# A nanobody interface with the toxin ParE1/3/4

The target is toxin ParE1/3/4 from Bacillota: MSGHKVVYSEQAEKDLREIYEYIALTLLEPDIAKGQARRIMDAVVKLHHMPLRHQLYEKEPWRSKGLRVLPVDNYLVFYLPVEKQKTVAVVRIMYGGRNVEEQLLRTDTDK

The starting nanobody, numbered sequentially rather than by an antibody scheme, is: QVQLQESGGGLVQPGGSLRLSCAASGTGGVYLSQGWYRQAPGKERELVASIQYDGDTDYAESVEGRFTISRDNVKNTLYLQMNSLKPEDTAMYYCRDGFDRSWGQGTQVTVSS

Folding the sequences together gives this model.
């Protein structure tokens, strides 16, 4: 509940880039893509303060690992507070209408 | 596609200072992280300093306390203030935008008597 360092995993950076590129390059809406990316990044920055305030993801093994969910527009930011290091690790960023559990399972080998 | 232009390199005596600049332009305009890298002749490119969207910074051990990375959000410009320069700091310095994964063309820093 104090100043945590917020870091993105390699996969989370890739997730954010893919969200941006889809909107900007596939939907041909670069201004909308910029706004979406900024809103996600601004929300993530706020996790340096009180990172435990958002809900735990309800399914195992993620719940027991402390995985939390921050909704931003139609996207879900999945993050882990690491209290002993005073850090918040952003693990994944996904569109909320997709197979979230299936995508999280592909992330397990990264830590 | 972000275009990155480095400037501010040059020839300087040991103990001197230089300030590198990296101006960003182009269609991206979004950054998550940015950094400075350097490559001396015959060596691999190495990270010197990085700065995150939230302002957090990291430095290579060899430059800690001597170099300072910063960003001017109004000018969309990344800086590297280099103090107490040593001959081993001689290298081509590149800026990198981590979100767009683009590199600048580089600016040469030469530290010699």
């Amino acid at each position: 509940m104090s100043g945590h360092k917020v870091v993105y995993s390699e996969q989370a950076e890739k997730d954010l880039r893919e969200i941006y590129e889809y909107i900007a390059l596939t939907l041909l809406e670069p201004d909308i893509a910029k706004g979406q990316a900024r809103r996600i990044m601004d929300a993530v920055v706020k996790l340096h303060h009180m990172p435990l305030r958002h809900q735990l993801y309800e399914k195992e093994p993620w719940r027991s690992k402390g995985l939390r969910v921050l909704p931003v527009d139609n996207y879900l930011v999945f993050y882990l507070p690491v209290e002993k290091q005073k850090t918040v690790a952003v693990v994944r960023i996904m569109y909320g209408g997709r197979n979230v559990e299936e995508q999280l399972l592909r992330t397990d080998t990264d830590k | 596609q972000v275009q990155l232009q480095e400037s501010g390199g040059g020839l300087v005596q040991p103990g001197g200072s230089l300030r590198l600049s990296c101006a960003a332009s182009g269609t991206g305009g979004v950054y998550l992280s940015q950094g400075w890298y350097r490559q001396a002749p015959g060596k691999e490119r190495e990270l010197v300093a990085s700065i995150q969207y939230d302002g957090d910074t990291d430095y290579a051990e060899s430059v800690e306390g001597r170099f300072t990375i910063s960003r001017d959000n109004v000018k969309n410009t990344l800086y590297l203030q280099m103090n107490s320069l040593k001959p081993e700091d001689t290298a081509m310095y590149y800026c990198r935008d981590g979100f767009d994964r683009s590199w600048g063309q580089g600016t040469q820093v030469t530290v010699s008597s």

All structures and binding effects described here are computed estimates, and confirming them would take experiments.

## CDR2 and CDR1 against the target's helices

The first candidate carries the replacement tyrosine 53 to serine and is predicted to bind far more weakly than the starting design, our initial baseline. In CDR2, Tyr53 rests on the target's Met41 and Val45 and hydrogen-bonds to its Asp42. With serine, no reliable binding pose emerges. Serine keeps a hydroxyl, but probably lacks the reach and nonpolar surface to do either job.

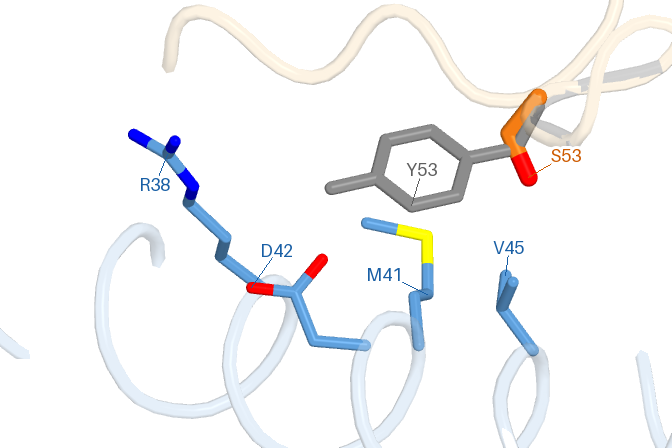
Tyrosine 53 to serine, overlaid on the baseline pose near Met41, Asp42 and Val45, with the old side chain gray, the new one orange and target residues blue. Each close-up shows one of several predicted models, with close polar atoms joined by dashes; the description keeps to bonds found in a majority of the models.

Predicted affinity drops sharply following two CDR1 replacements, glycine 29 to tyrosine and leucine 32 to arginine. Gly29 only grazes the target's Lys34, whereas Leu32 nestles among its Tyr8, Glu13, Leu16 and Met41. The new complex cannot be placed with confidence. Burying a charge in that largely nonpolar site is plausibly costly, though the two effects cannot be separated.

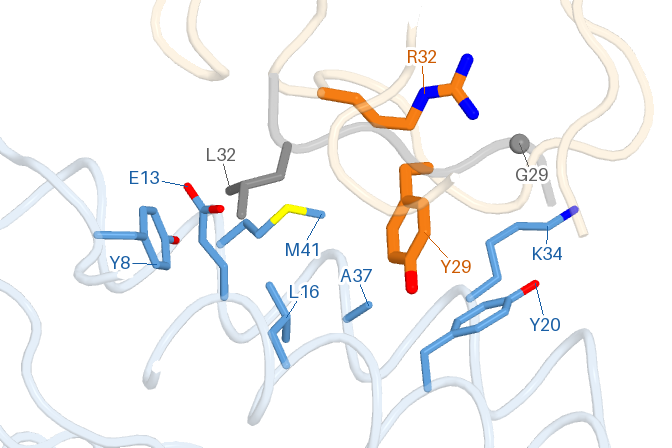
Glycine 29 to tyrosine and leucine 32 to arginine, with target residues including Tyr8, Leu16, Lys34 and Met41.

With leucine 32 changed to asparagine, the binder is expected to fall far short of the baseline. It has no dependable pose. Asparagine is close to leucine in size but polar, which suggests that the target's Tyr8, Leu16 and Met41 need a greasy partner.

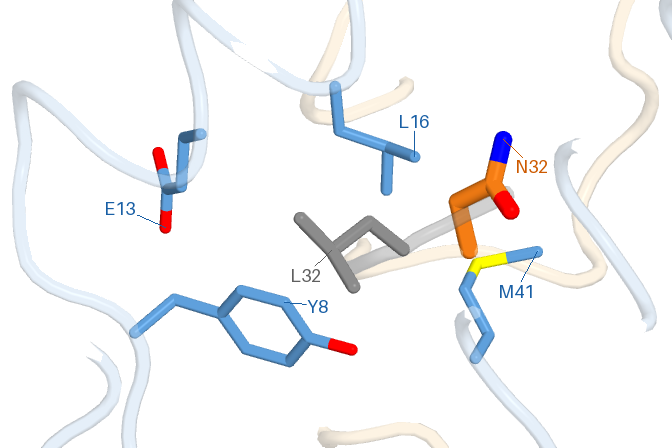
Leucine 32 to asparagine, overlaid on the baseline pose among Tyr8, Glu13, Leu16 and Met41.

Once valine 30 becomes threonine, the nanobody is a weaker binder in the prediction. Val30, in CDR1, lies against the target's Tyr20, Lys34 and Met41; with threonine, the pose is uncertain. The replacement swaps a methyl for a hydroxyl while preserving shape, so polarity is the likely problem.

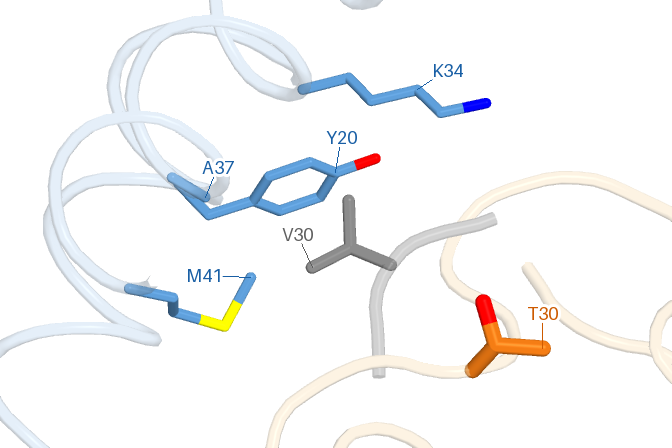
Valine 30 to threonine, overlaid on the baseline pose beside Tyr20, Lys34, Ala37 and Met41.

## CDR3 and the neighboring loops

A candidate carrying glycine 98 to serine is predicted to outperform the baseline. Gly98, in CDR3, has no consistent target contact, and serine only brushes the target's Glu13 and Arg17. Meanwhile, the binder's Val30 leaves Met41, its Asp56 loses a salt bridge to Lys5, and its Phe99 loses a backbone hydrogen bond to Arg17. These contacts do not explain the gain, although serine might stiffen the loop. Ser98 enters the baseline.

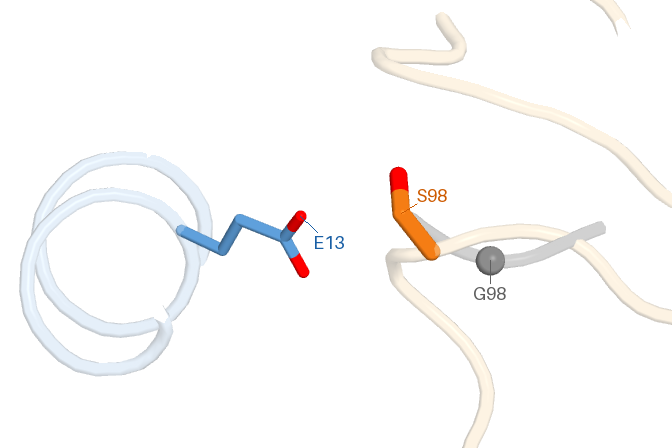
Glycine 98 to serine, beside the target's Glu13.

Computed affinity decreases steeply after tyrosine 53 is changed to leucine. Tyrosine's contacts with the target's Met41, Asp42 and Val45 give way to an unresolved pose. Leucine offers nonpolar surface without a hydroxyl, and serine offered the reverse, so this site seems to need tyrosine's combination of ring and polar tip.

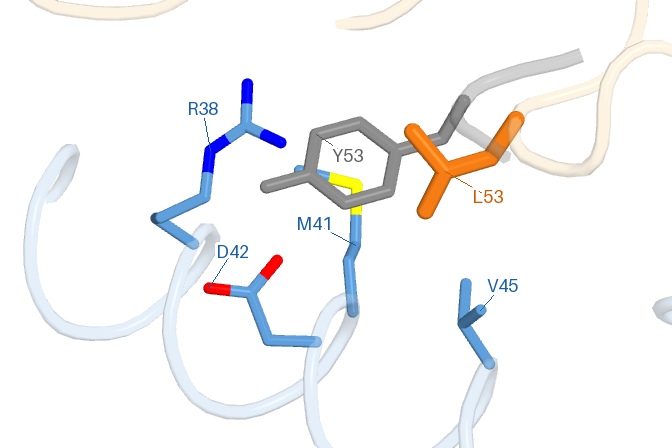
Tyrosine 53 to leucine, near Arg38, Met41, Asp42 and Val45.

With valine 30 replaced by isoleucine, the binder roughly matches the baseline in predicted binding. Val30 now touches the target's Lys34, and the longer isoleucine also reaches Ala37 and Met41. The site appears to accept either nonpolar side chain without rewarding the added contact. The baseline keeps valine.

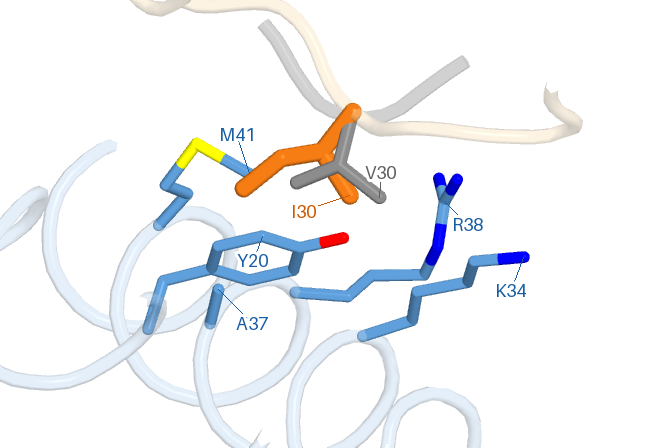
Valine 30 to isoleucine, among Tyr20, Lys34, Ala37, Arg38 and Met41.

Once valine 30 to isoleucine, phenylalanine 99 to leucine and aspartate 100 to histidine are introduced together, the nanobody is predicted to bind more tightly. Ile30 meets the target's Arg38 as well as Lys34. In CDR3, Leu99 keeps phenylalanine's contacts with Leu16 and Arg17 but gives up Tyr20. His100 settles against that tyrosine, where aspartate made no lasting contact, and the binder's Arg101 comes to lie along Arg17. Since isoleucine alone changed little, the CDR3 pair may matter, but neither is isolated. All three are carried forward.

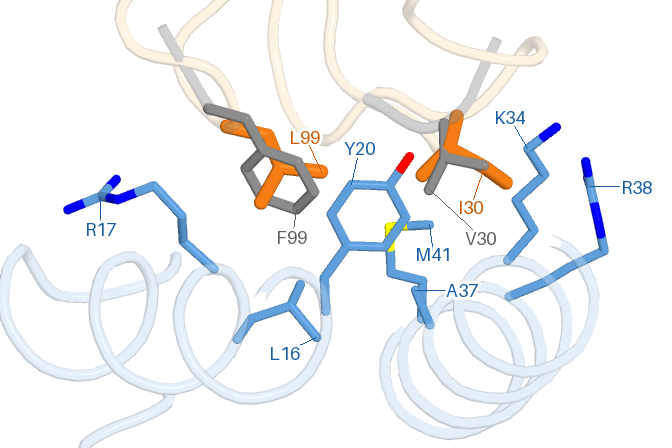
Valine 30 to isoleucine and phenylalanine 99 to leucine, with target residues including Leu16, Arg17, Tyr20, Lys34 and Arg38.

The next candidate carries serine 98 to arginine and histidine 100 to isoleucine, and is predicted to underperform the baseline by a wide margin. Arg98 forms a salt bridge with the target's Glu13, which serine only skimmed. Ile100 loses histidine's contact with Tyr20, although Ile30 now reaches that ring. Either replacement could be responsible, but a new salt bridge evidently does not guarantee a better design.

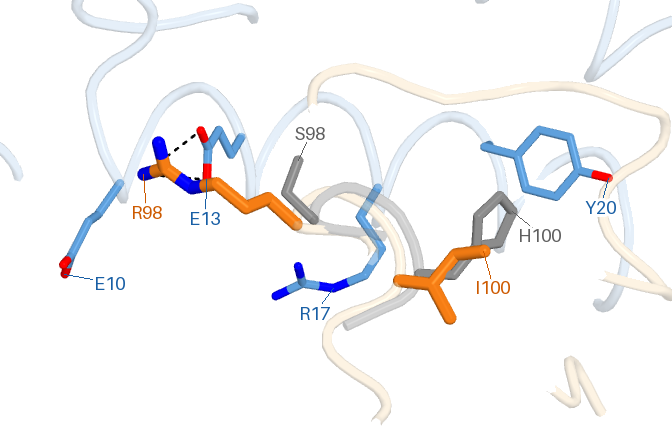
Serine 98 to arginine and histidine 100 to isoleucine, near Glu10, Glu13, Arg17 and Tyr20.

## The CDR1 backbone and the interface rim

Modelled affinity increases following glycine 29 to isoleucine. Gly29 has no stable target contact, whereas Ile29 hydrogen-bonds through its backbone to the target's Lys34. Nearby in CDR1, Thr27 now meets the target's Pro30, the Gly28 backbone bonds to Tyr20, and Ile30 leans on Tyr20 too. Because the gains come from backbone and neighbors, the branched side chain probably acts by shaping the loop. This candidate becomes the baseline.

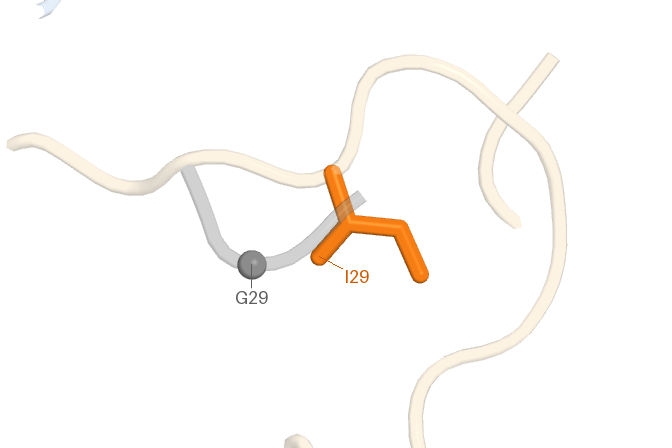
Glycine 29 to isoleucine, with no target residue close enough to be drawn.

With aspartate 54 changed to asparagine, the binder is predicted to match the baseline. Both versions of this CDR2 residue make only glancing contact with the target's Val45, so the charge seems unimportant here. Asp54 stays.

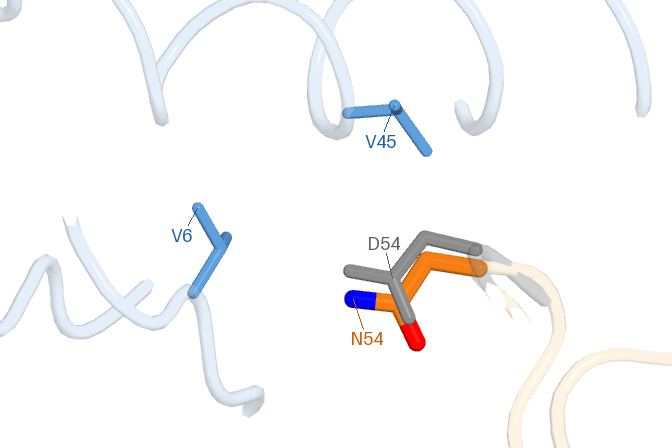
Aspartate 54 to asparagine, near Val6 and Val45.

Once leucine 32 becomes threonine, the nanobody is expected to be a much weaker binder. Leucine's fit among the target's Tyr8, Glu13, Leu16 and Met41 is replaced by an unreliable pose. Threonine is shorter and more polar and, like asparagine and arginine, presumably a poor partner for this nonpolar patch.

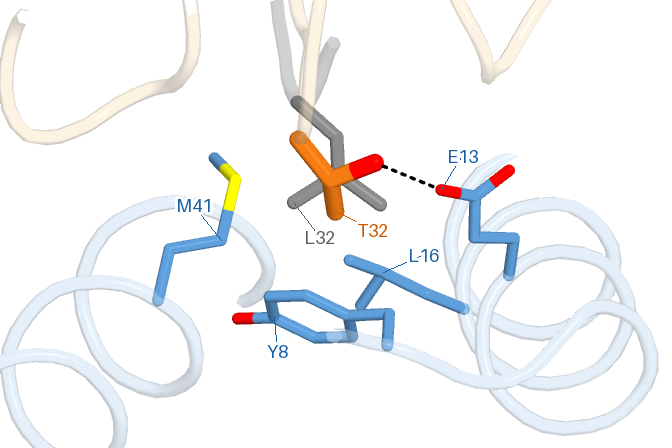
Leucine 32 to threonine, among Tyr8, Glu13, Leu16 and Met41.

A candidate combining aspartate 54 to asparagine with arginine 101 to proline is computed to bind about as well as the baseline. Asn54 sits more firmly on the target's Val45. In CDR3, Arg101 forms a salt bridge with the target's Glu21 but also lies against Arg17, a like charge. Proline keeps the Arg17 contact while removing both attraction and repulsion, which may cancel out. Neither replacement is adopted here.

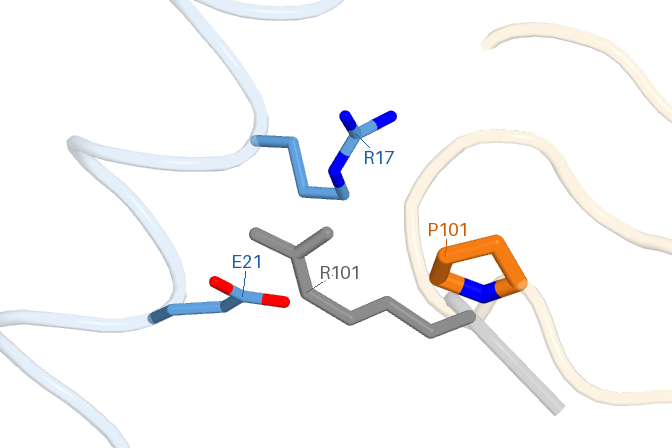
Arginine 101 to proline, beside Arg17 and Glu21.

Predicted affinity falls substantially following tyrosine 31 to isoleucine. Either residue at this CDR1 position only brushes the target's Met41. The losses appear in CDR3, where Ser98 gives up a backbone hydrogen bond it makes to Arg17 in the baseline, and Arg101 parts from Glu21. Tyr31 may therefore support the arrangement of the binding loops.

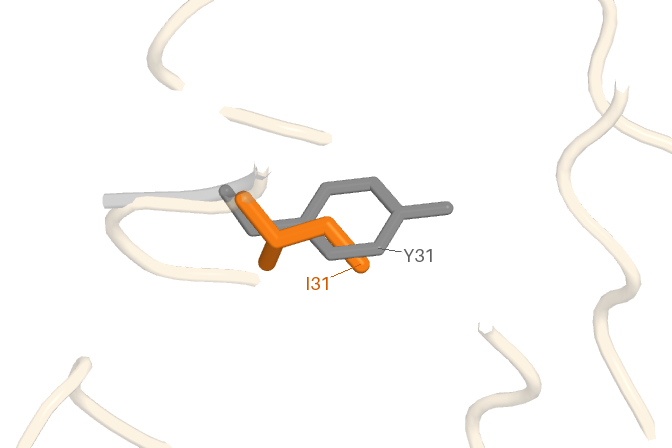
Tyrosine 31 to isoleucine, with no target residue near enough to appear.

With glycine 28 replaced by methionine, the binder is predicted to lag far behind the baseline. Gly28 hydrogen-bonds through its backbone to the target's Tyr20, and the methionine version finds no convincing pose. A side chain here may crowd the target or prevent a backbone turn that glycine adopts easily.

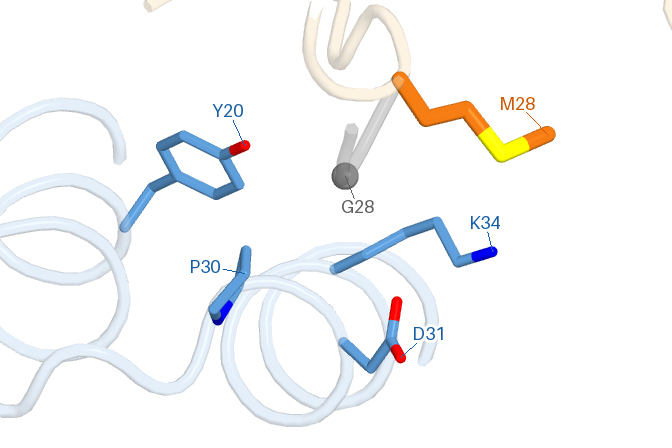
Glycine 28 to methionine, near Tyr20, Pro30, Asp31 and Lys34.

## Contacts across the three loops

Once glycine 28 to arginine and tyrosine 53 to arginine are introduced, the nanobody becomes a far weaker binder in the model. Gly28's bond to the target's Tyr20 and Tyr53's hold on Met41, Asp42 and Val45 give way to an uncertain pose. Arginine could in principle pair with Asp42, but there is no sign of a rescue. Both positions have already proved sensitive, so neither can be singled out.

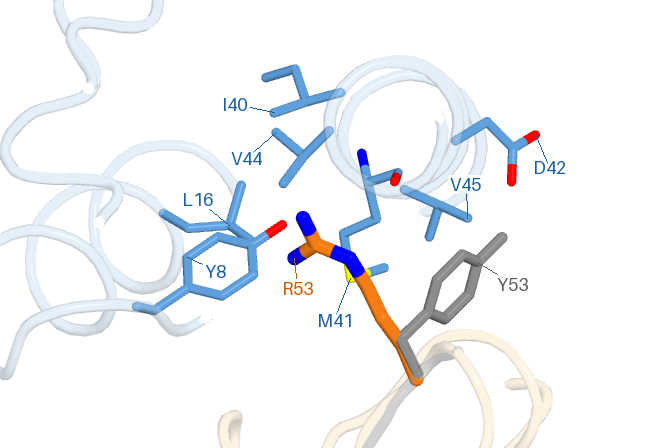
Tyrosine 53 to arginine, overlaid on the baseline pose with target residues including Met41, Asp42 and Val45.

Another candidate carries isoleucine 30 to valine, serine 98 to glycine and leucine 99 to phenylalanine, and is predicted to perform about like the baseline. Val30 loses the target's Arg38 but keeps Tyr20, Lys34, Ala37 and Met41. Gly98 loses Glu13 but retains the backbone bond to Arg17, while Phe99 adds Tyr20 contact and its own backbone bond to Arg17. Elsewhere, Ile29's bond to Lys34 and Arg101's close fit against Glu21 disappear. Gains and losses may balance among these restored starting residues, and the baseline is unchanged.

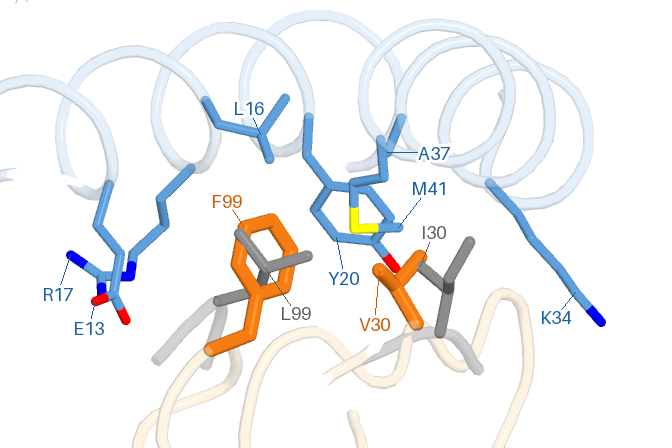
Isoleucine 30 to valine and leucine 99 to phenylalanine, with target residues including Leu16, Arg17, Tyr20, Lys34 and Met41.

Expected affinity decreases greatly after tyrosine 31 is changed to asparagine. No trustworthy pose remains, which the loss of a faint contact with the target's Met41 hardly explains. With both a nonpolar and a polar substitute faring poorly, a structural role for the ring looks plausible.

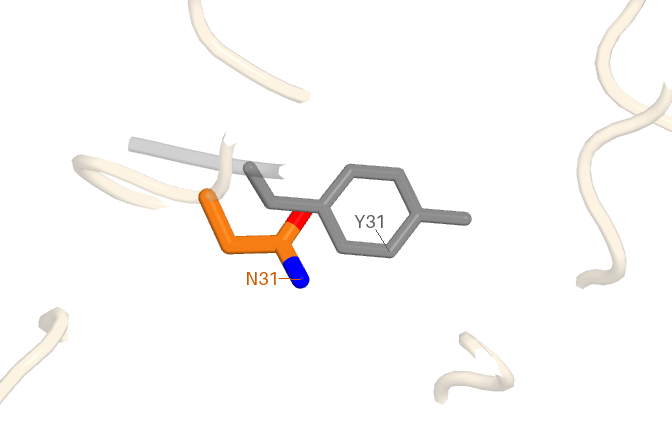
Tyrosine 31 to asparagine, with no target residue within drawing range.

With threonine 57 to isoleucine and arginine 101 to proline in place, the binder is predicted to outperform the baseline. Position 57, in CDR2, makes no persistent target contact before or after. Pro101 again rests on the target's Arg17, shedding both the like-charge clash and the Glu21 salt bridge. Proline brought no gain alongside Asn54, which hints that Ile57 contributes, but it is never tested alone and the contacts do not explain the improvement. Both replacements are kept.

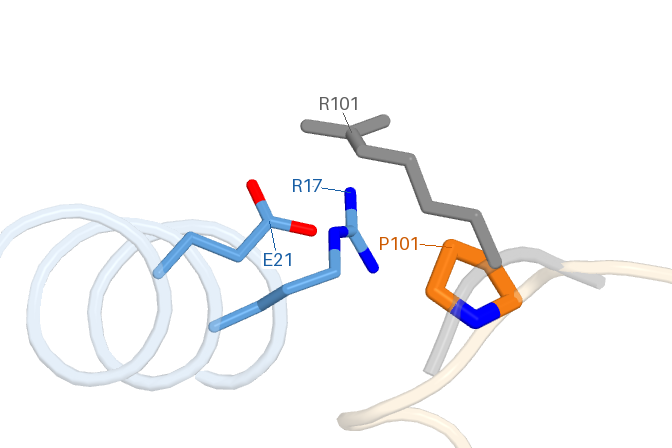
Arginine 101 to proline, next to the target's Arg17 and Glu21.

## What the target wants from a binder

That last candidate is the best overall, with a confidently modelled interface and far stronger predicted binding than the start. It carries Ile29, Ile30, Ile57, Ser98, Leu99, His100 and Pro101.

Its sequence is: QVQLQESGGGLVQPGGSLRLSCAASGTGIIYLSQGWYRQAPGKERELVASIQYDGDIDYAESVEGRFTISRDNVKNTLYLQMNSLKPEDTAMYYCRDSLHPSWGQGTQVTVSS

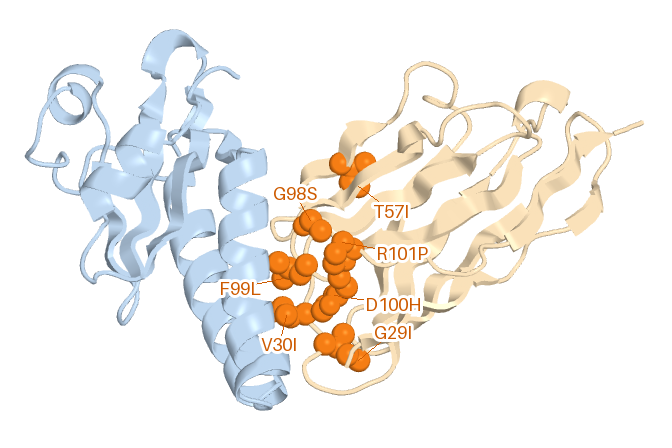
The whole final complex, with the target pale blue, the binder pale orange and side chains that differ from the start as orange spheres.

The predictions favor keeping two anchors on the binder. Leu32 supplies a nonpolar side chain for the target's Tyr8, Leu16 and Met41, while Tyr53 covers Met41 and Val45 and hydrogen-bonds to Asp42. Around them, CDR1 does best with glycine at 28 for the backbone bond to Tyr20, isoleucine at 29, valine or isoleucine at 30, and tyrosine at 31.

In CDR3, the favored designs have a small residue at 98, leucine or phenylalanine at 99 against the target's Leu16 and Arg17, and histidine at 100 against Tyr20, though most of this evidence comes from combined replacements. The rim is more forgiving: position 54 accepts aspartate or asparagine, and 101 accepts arginine or proline, with proline favored in the company of Ile57.

The predictions argue against polar residues at 30 or 32, a bulky side chain at 28, and giving up either Tyr31 or Tyr53. They also warn against trading a well-fitted contact for a salt bridge, or assuming that a residue is dispensable because it hardly meets the target.